Student: How does a nanobody grip a surface that mixes greasy helical patches with acidic side chains and exposed backbone? The target is a DUF4843 domain-containing protein from Odoribacteraceae.

Target: MEIMKYFIYLVLIGFCFQSCEKQNIKPYGNDHYVQFTKLYTDTLNCSFFFYVDDQVDIPLEIKLIGDVFTEDTPLSLLVNERETTAPAALFDLPETFTFSKGQIKDTVYLRLNRAGIVEGDKTVYSLVVDIINNDHILVGEPNYSRRVLMVSNVVTKPDWWNAETEKALGKYTLKKFTKFKEVTQVGDLTGWTWNAKRIIALEFKNYLRKYEPEYTDEDGSIMWKNLPVMGS

Starting nanobody: QVQLAESGGGLVQPGGSLRLSCSASGGSSLILKMGWYRQAPGKQRELVASIRLYEPGGTNYADSVKGRFTISRDNVEKRVYLEMNNLKPEDTAVYYCNARAMLEHYWGQGTQVTVSS

Structure prediction before any mutation:
């Protein structure tokens, strides 16, 4: 792809596109583009209130445009310092990640550390990471080259406690979710199938009925009696 | 009843590698976490590694094995693996698979790992 205006525009654009001008692809040397599968505007909301562990690996799905690699291939993410407010202690970003050979899609993991947020801190931090070029890959489409995480320890209703979840666990309350985490040691049902949600809700209900039958919710009602577990 | 089947133990020289496997079968309980514990003669059983099956960020390792051991999961096959690299004589122990449902732990019978020249 060629830039048609030369003098001033060559200077501004040329340094950005030197590596991709007119080069056609050798058999393995076909260009390999890697990008995230989600738009940069698809922000990940990560509250440590949702997690039971002190370290959490956040999956970021990536995909390859081009022929699959014949060997495991390195890639790198770079913290966007302008857009990132998260302190360095809040996350671990490996120096390199791997795109597995033979795959069109893969996942890289960004580790978040609870110890990076002081107890009682109500700040919501941004953590912005960009895929960068290296000797083996080119960054794909710009809107898919970045992911934005909003990281905190604020107490909020999780997005997965939606209408489907309410068919199993009933209406959200902070007391119910706190008890659910304590009993089940599970704090994030994002992406769970309906059957898995129903089973864990039934197990939670049965635990309360057997071991804490008088445990109440915030309104004074008996909590296990308010777990509908529909569609059983 | 959830039942656990372990495999992959054996005798290996220092610096060698082993891969342990554990599969869970049976029962109607949702298995939420799986992992490996080990017990050397005269020592307490200790956690080696664990992995949550449904949540991101769920791996945990004992300090003594970090960087050398890797736990992974296959949720379709309901199986976990422990890749054990750069093995040392102090890694010699019986390794037990553990699976956690909500409040219950299930244990395998154990597989012997011996690291000896």
């Amino acid at each position: 792809m060629e830039i048609m205006k030369y003098f001033i525009y060559l200077v501004l654009i040329g340094f950005c596109f030197q590596s991709c001008e007119k080069q056609n692809i050798k058999p393995y040397g076909n260009d390999h583009y890697v990008q995230f599968t989600k738009l940069y505007t698809d922000t990940l909301n990560c509250s440590f209130f949702f997690y039971v562990d002190d370290q959490v690996d956040i999956p970021l799905e990536i995909k390859l445009i081009g022929d699959v690699f014949t060997e495991d291939t390195p890639l790198s993410l770079l913290v966007n310092e302008r857009e990132t407010t998260a302190p360095a202690a809040l996350f671990d970003l490996p120096e390199t990640f791997t795109f597995s050979k033979g795959q069109i899609k893969d996942t890289v993991y960004l580790r978040l550390n609870r110890a990076g947020i002081v107890e009682g801190d109500k700040t919501v931090y941004s953590l912005v990471v960009d895929i960068i070029n290296n000797d083996h890959i080119l960054v794909g489409e710009p809107n898919y080259s970045r992911r934005v995480l909003m990281v905190s320890n604020v107490v909020t209703k999780p997005d997965w406690w939606n209408a489907e979840t309410e068919k199993a666990l009933g209406k959200y309350t902070l007391k119910k979710f706190t008890k659910f985490k304590e009993v089940t040691q599970v704090g994030d049902l994002t992406g769970w199938t309906w059957n898995a949600k129903r089973i864990i809700a039934l197990e939670f209900k049965n635990y309360l009925r057997k071991y804490e039958p008088e445990y109440t919710d915030e309104d004074g009602s008996i909590m296990w009696k308010n777990l509908p577990v529909m569609g059983s | 009843q959830v039942q656990l089947a372990e495999s992959g133990g054996g005798l290996v020289q220092p610096g060698g590698s082993l891969r342990l496997s554990c599969s869970a079968s049976g029962g109607s309980s949702l298995i939420l976490k799986m992992g490996w514990y080990r017990q050397a003669p005269g020592k307490q059983r200790e956690l080696v590694a664990s992995i949550r099956l449904y949540e991101p960020g769920g791996t945990n390792y004992a300090d003594s094995v970090k960087g050398r051991f890797t736990i992974s999961r296959d949720n379709v096959e309901k199986r976990v693996y422990l890749e054990m690299n750069n093995l040392k004589p102090e890694d010699t122990a019986v390794y037990y698979c553990n699976a956690r449902a909500m409040l219950e732990h299930y244990w395998g019978q154990g597989t012997q790992v011996t690291v000896s020249s």

Tutor: It has to cover the nonpolar patches while giving buried polar groups a partner. Every structure and effect here is computed by a predictive model, not measured. Numbering runs sequentially along each chain, with no antibody scheme.

Student: The first candidate is L32→I, in the binder's CDR1. The leucine rests against target V186 and I200.

Tutor: It is predicted to bind more tightly and becomes the working design. Isoleucine keeps V186 and trades I200 for Q185, so its earlier branching may suit that target loop.

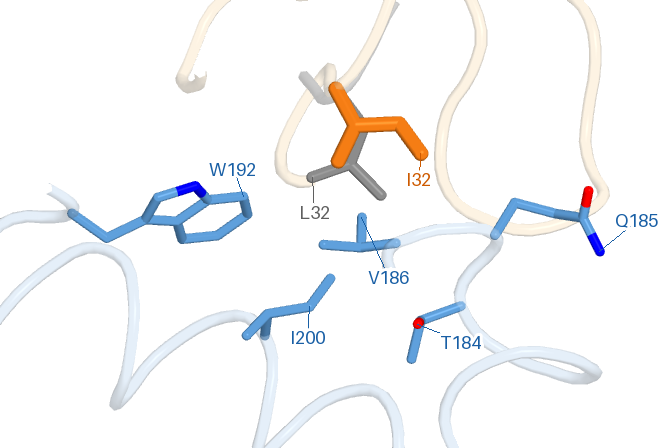
L32→I near target Q185, V186 and I200, with the old side chain gray, the new one orange and the target blue. These views use one predicted model apiece and draw its polar contacts as dashes; the discussion ignores those that don't recur across predictions.

Student: What about R52→H in CDR2? The arginine forms a salt bridge with target D53 and hydrogen-bonds to the Q185 backbone.

Tutor: Predicted affinity falls sharply, and no reliable binding arrangement emerges. Histidine, shorter and mostly neutral, probably cannot link those two target loops.

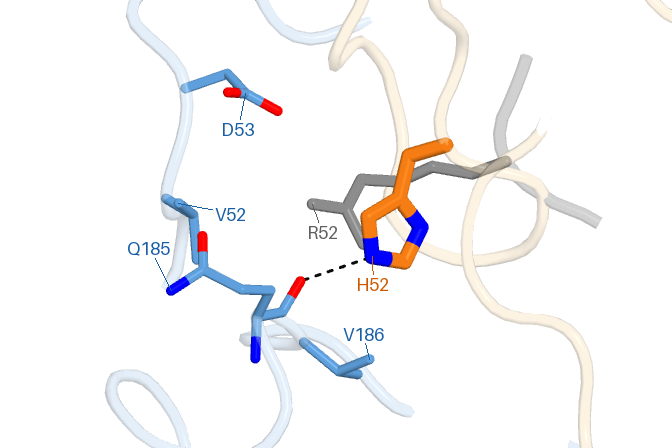
R52→H beside target D53 and Q185.

Student: Y54→Q + R100→Y? In CDR2, Y54 touches target W192; in CDR3, R100 touches Q185.

Tutor: Predicted binding is about the same, so the working design stays. Both contacts survive, and Y100 hydrogen-bonds to the target's V183 backbone. However, the binder shifts and its L30 loses I200 and E203, so gains and losses may cancel.

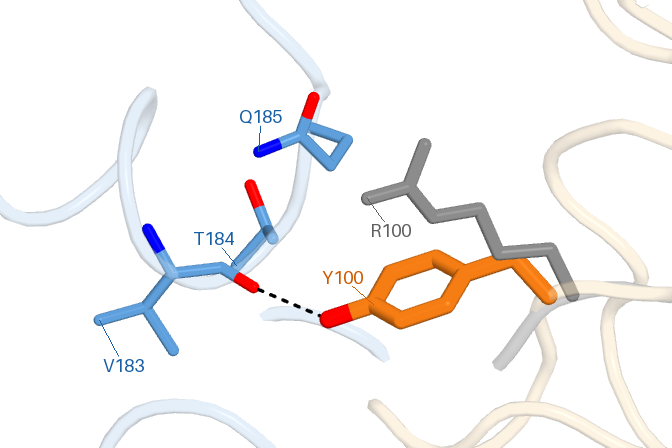
R100→Y with target V183, T184 and Q185.

Student: Next is T59→I + M102→F. The backbone of T59 hydrogen-bonds to target R111, while M102 in CDR3 lies against V183, T184, E203 and Y207.

Tutor: The modelled interaction gets much weaker. I59 exchanges that bond for contact with target Y109, and F102 keeps methionine's partners. A rigid ring may fit poorly there, but the contacts hardly explain so large a drop.

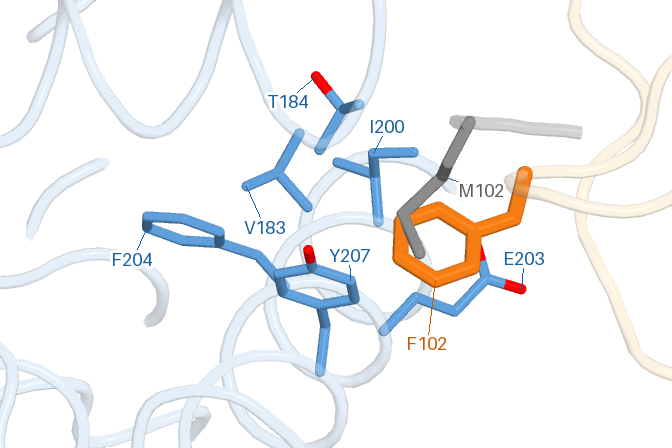
M102→F among target V183, T184, E203 and Y207.

Student: And I32→R + G57→A? I32 meets target Q185 and V186; G57 in CDR2 only grazes D57 and Y109.

Tutor: The predicted effect is strongly negative. R32 leaves its loop for target I200 and a salt bridge with E203, and A57 pairs backbones with D57. The binder shifts and its L30 loses W192, I200 and E203, probably costing more than the new bonds repay.

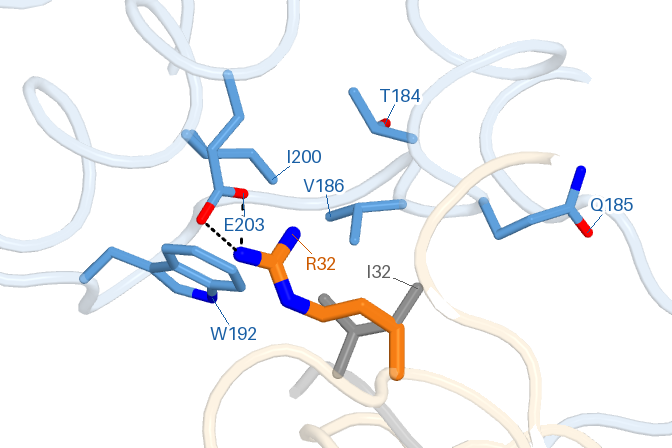
I32→R near target Q185, V186, I200 and E203.

Student: Consider G57→R + G58→N. Both glycines sit at the fringe of target D57.

Tutor: Predicted affinity rises, making this the working design. R57 forms a salt bridge and a backbone hydrogen bond with target D57 and lies against Y109, while N58 hydrogen-bonds to D53. Together they seem to supply partners this acidic patch lacked, though their shares cannot be separated.

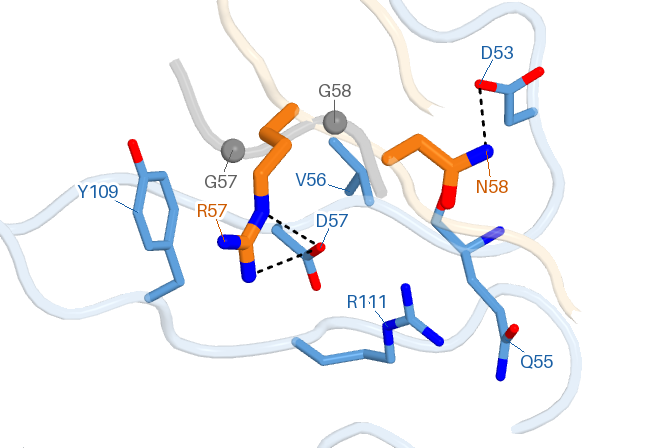
G57→R + G58→N facing target D53, D57 and Y109.

Student: Then N58→S + T59→V? N58 bonds to target D53, and the T59 backbone to R111.

Tutor: This candidate is predicted to bind more tightly and takes over as the working design. S58 keeps D53 and adds a hydrogen bond to the target's Q55 backbone, while V59 only brushes R111. The binder's framework R73 now bonds to Y109. The smaller serine may let the loop settle closer, but either mutation could be responsible.

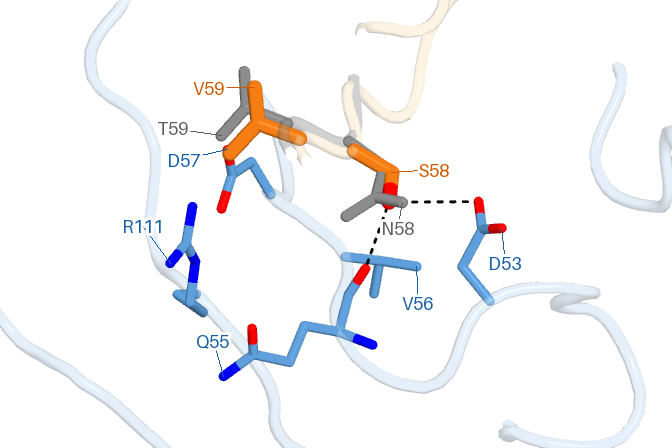
N58→S + T59→V beside target D53, Q55 and R111.

Student: How about L30→I + R57→V? L30 in CDR1 contacts target W192, I199 and I200, and its backbone bonds to E203. R57 holds D57 and Y109.

Tutor: The modelled interaction gets weaker. I30 adds target A196 but loses the E203 bond. V57 retains only the backbone pairing, and binder E55 lets go of P59 and Y109. Extra nonpolar contact apparently cannot replace those losses.

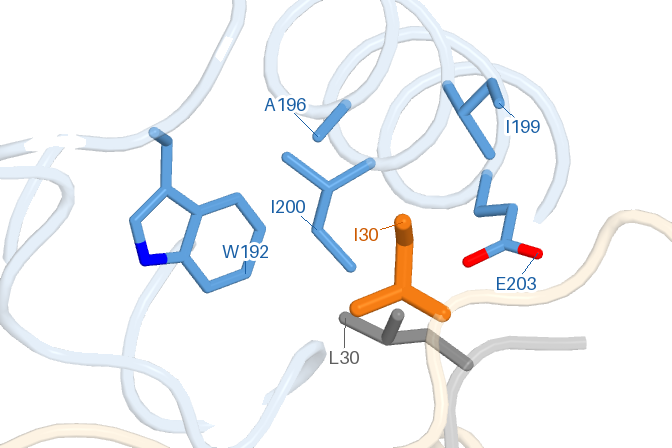
L30→I among target W192, A196, I199, I200 and E203.

Student: P56→L + R57→M? The proline touches target Y51 and D188, and the arginine has its salt bridge with D57.

Tutor: Predicted affinity falls. L56 moves to target P59, and binder E55 leaves Y109 for G187 and D188. M57 keeps Y109 and the backbone pairing but has no charge. Losing that charge, or proline's rigidity, may unsettle the loop.

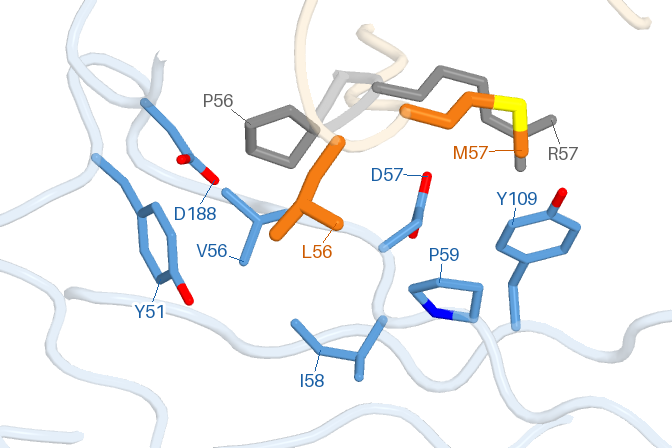
P56→L + R57→M near target Y51, D57, P59, Y109 and D188.

Student: What of S29→K + M102→Y? S29 skims target E203, and M102 spans V183, T184, E203 and Y207.

Tutor: The predicted effect is negative. K29 makes no salt bridge with E203, and Y102 loses Y207. Both rings tried at 102 appear in poorer candidates, hinting that methionine's flexibility matters, although neither came alone.

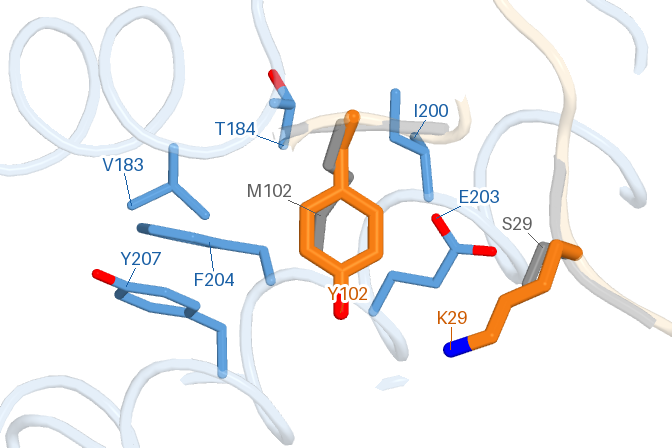
S29→K + M102→Y with target V183, T184, E203 and Y207.

Student: Now L30→F + R100→Y. L30 sits against target W192, I199 and I200 and bonds to E203; R100 touches Q185.

Tutor: This one is predicted to bind more weakly. F30 keeps its neighbors but loses the backbone bond to E203. Y100 still meets target Q185, though binder I32 and L103 no longer do. Either ring might disturb the fit.

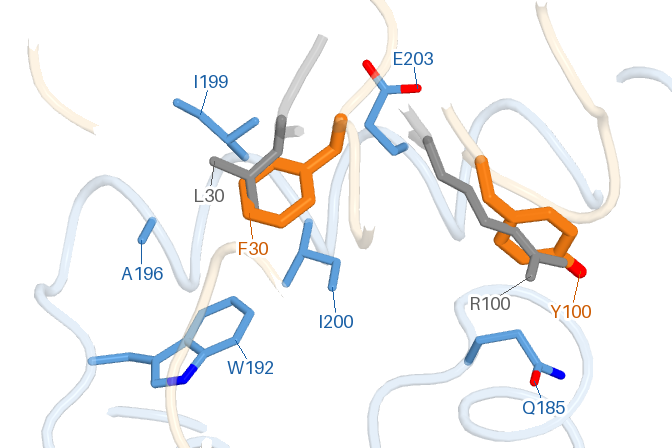
L30→F + R100→Y near target Q185, W192, I199, I200 and E203.

Student: And L30→F alone, replacing that same leucine beside target W192 and E203?

Tutor: Predicted affinity falls, so this mutation is unfavorable by itself. The ring additionally reaches target A196, yet the E203 bond disappears. Leucine's shape probably positions the backbone for that bond.

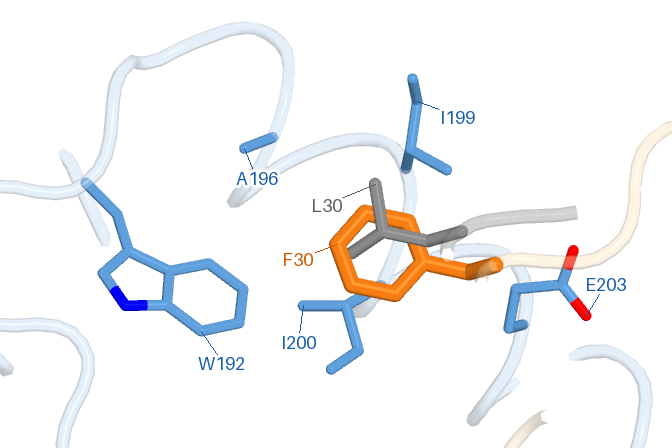
L30→F among target W192, A196, I199, I200 and E203.

Student: S28→R + L103→F? S28 in CDR1 lightly touches target I199 and E203, and L103 in CDR3 contacts Q185 and Y207.

Tutor: The modelled interaction gets weaker. R28 gains no salt bridge, F103 loses target Q185, and binder M102 loses Y207. The larger ring may be crowding its neighbor out.

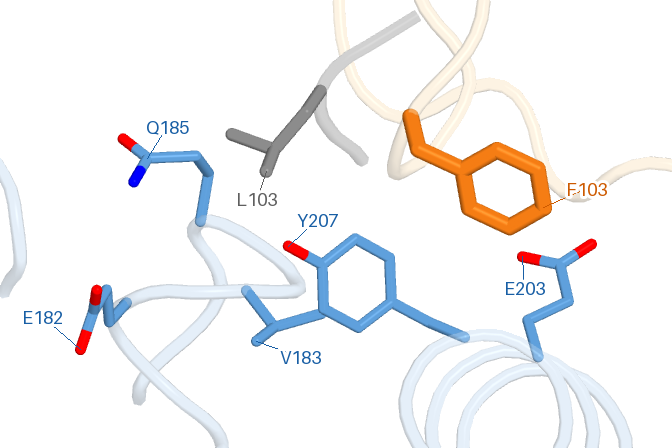
L103→F near target Q185 and Y207.

Student: What happens with L30→V + V59→N? L30 has its nonpolar patch and E203 bond on the target, while V59 just grazes R111.

Tutor: It is predicted to bind far more weakly. V30 keeps the patch but, like isoleucine and phenylalanine, loses the bond. N59 only skims target D57. The binder shifts and its E55 loses P59 and Y109, suggesting that the disturbance spreads across both loops.

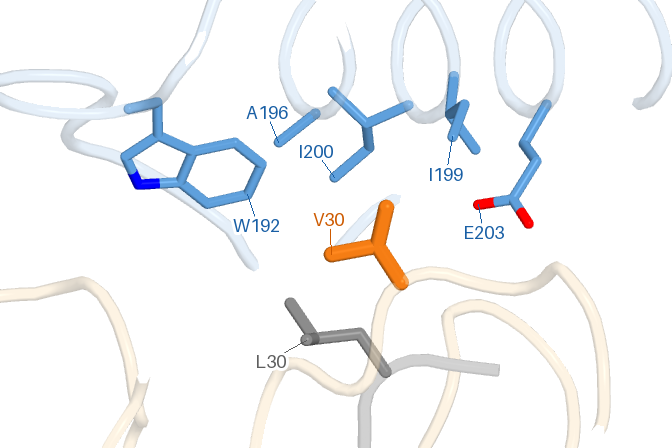
L30→V with target W192, I199, I200 and E203.

Student: And R57→L + R100→H? R57 engages target D57 and Y109, and R100 rests on Q185.

Tutor: The predicted effect is strongly negative. L57 keeps Y109 and the backbone pairing without the salt bridge, H100 scarcely reaches Q185, and binder R73 loses its Y109 bond. Removing positive charge from both positions plausibly hurts against this acidic site.

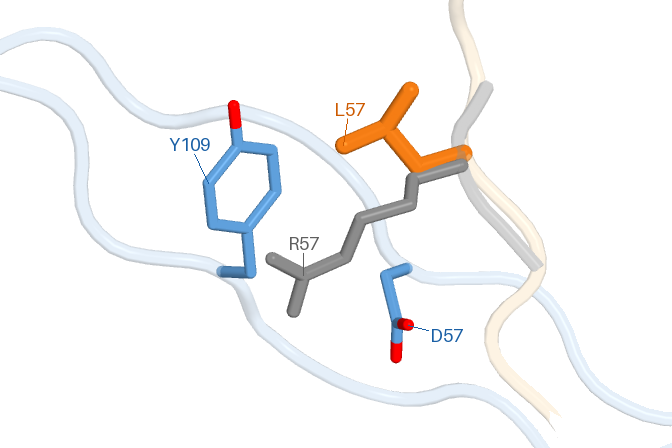
R57→L beside target D57 and Y109.

Student: Which design comes out best overall?

Tutor: The one carrying L32→I + G57→R + G58→S + T59→V. It is predicted to bind far more tightly than the start, with a confidently modelled interface.

Final nanobody: QVQLAESGGGLVQPGGSLRLSCSASGGSSLIIKMGWYRQAPGKQRELVASIRLYEPRSVNYADSVKGRFTISRDNVEKRVYLEMNNLKPEDTAVYYCNARAMLEHYWGQGTQVTVSS

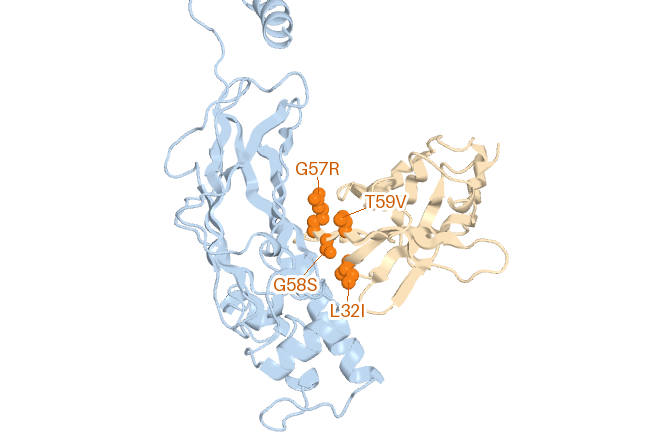
The final complex, with the target pale blue, the binder pale orange and side chains that differ from the start as orange spheres.

Student: So what does this target want from a binder?

Tutor: The predictions favor positive charge and hydrogen bonding at its acidic patch: binder R52 against target D53, R57 against D57, and a small polar S58 reaching D53 and the Q55 backbone. Binder E55 and R73 add bonds to Y109.

Elsewhere they favor medium-sized, nonaromatic, greasy side chains: binder L30 against target W192, I199 and I200, with its backbone bonded to E203; I32 against Q185 and V186; and M102 and L103 against Y207.

They argue against histidine at binder position 52 and phenylalanine at 30, each tested alone. From paired mutations, they more tentatively discourage neutral residues at 57, isoleucine or valine at 30, rings at 102 or 103, and added positive charge in CDR1.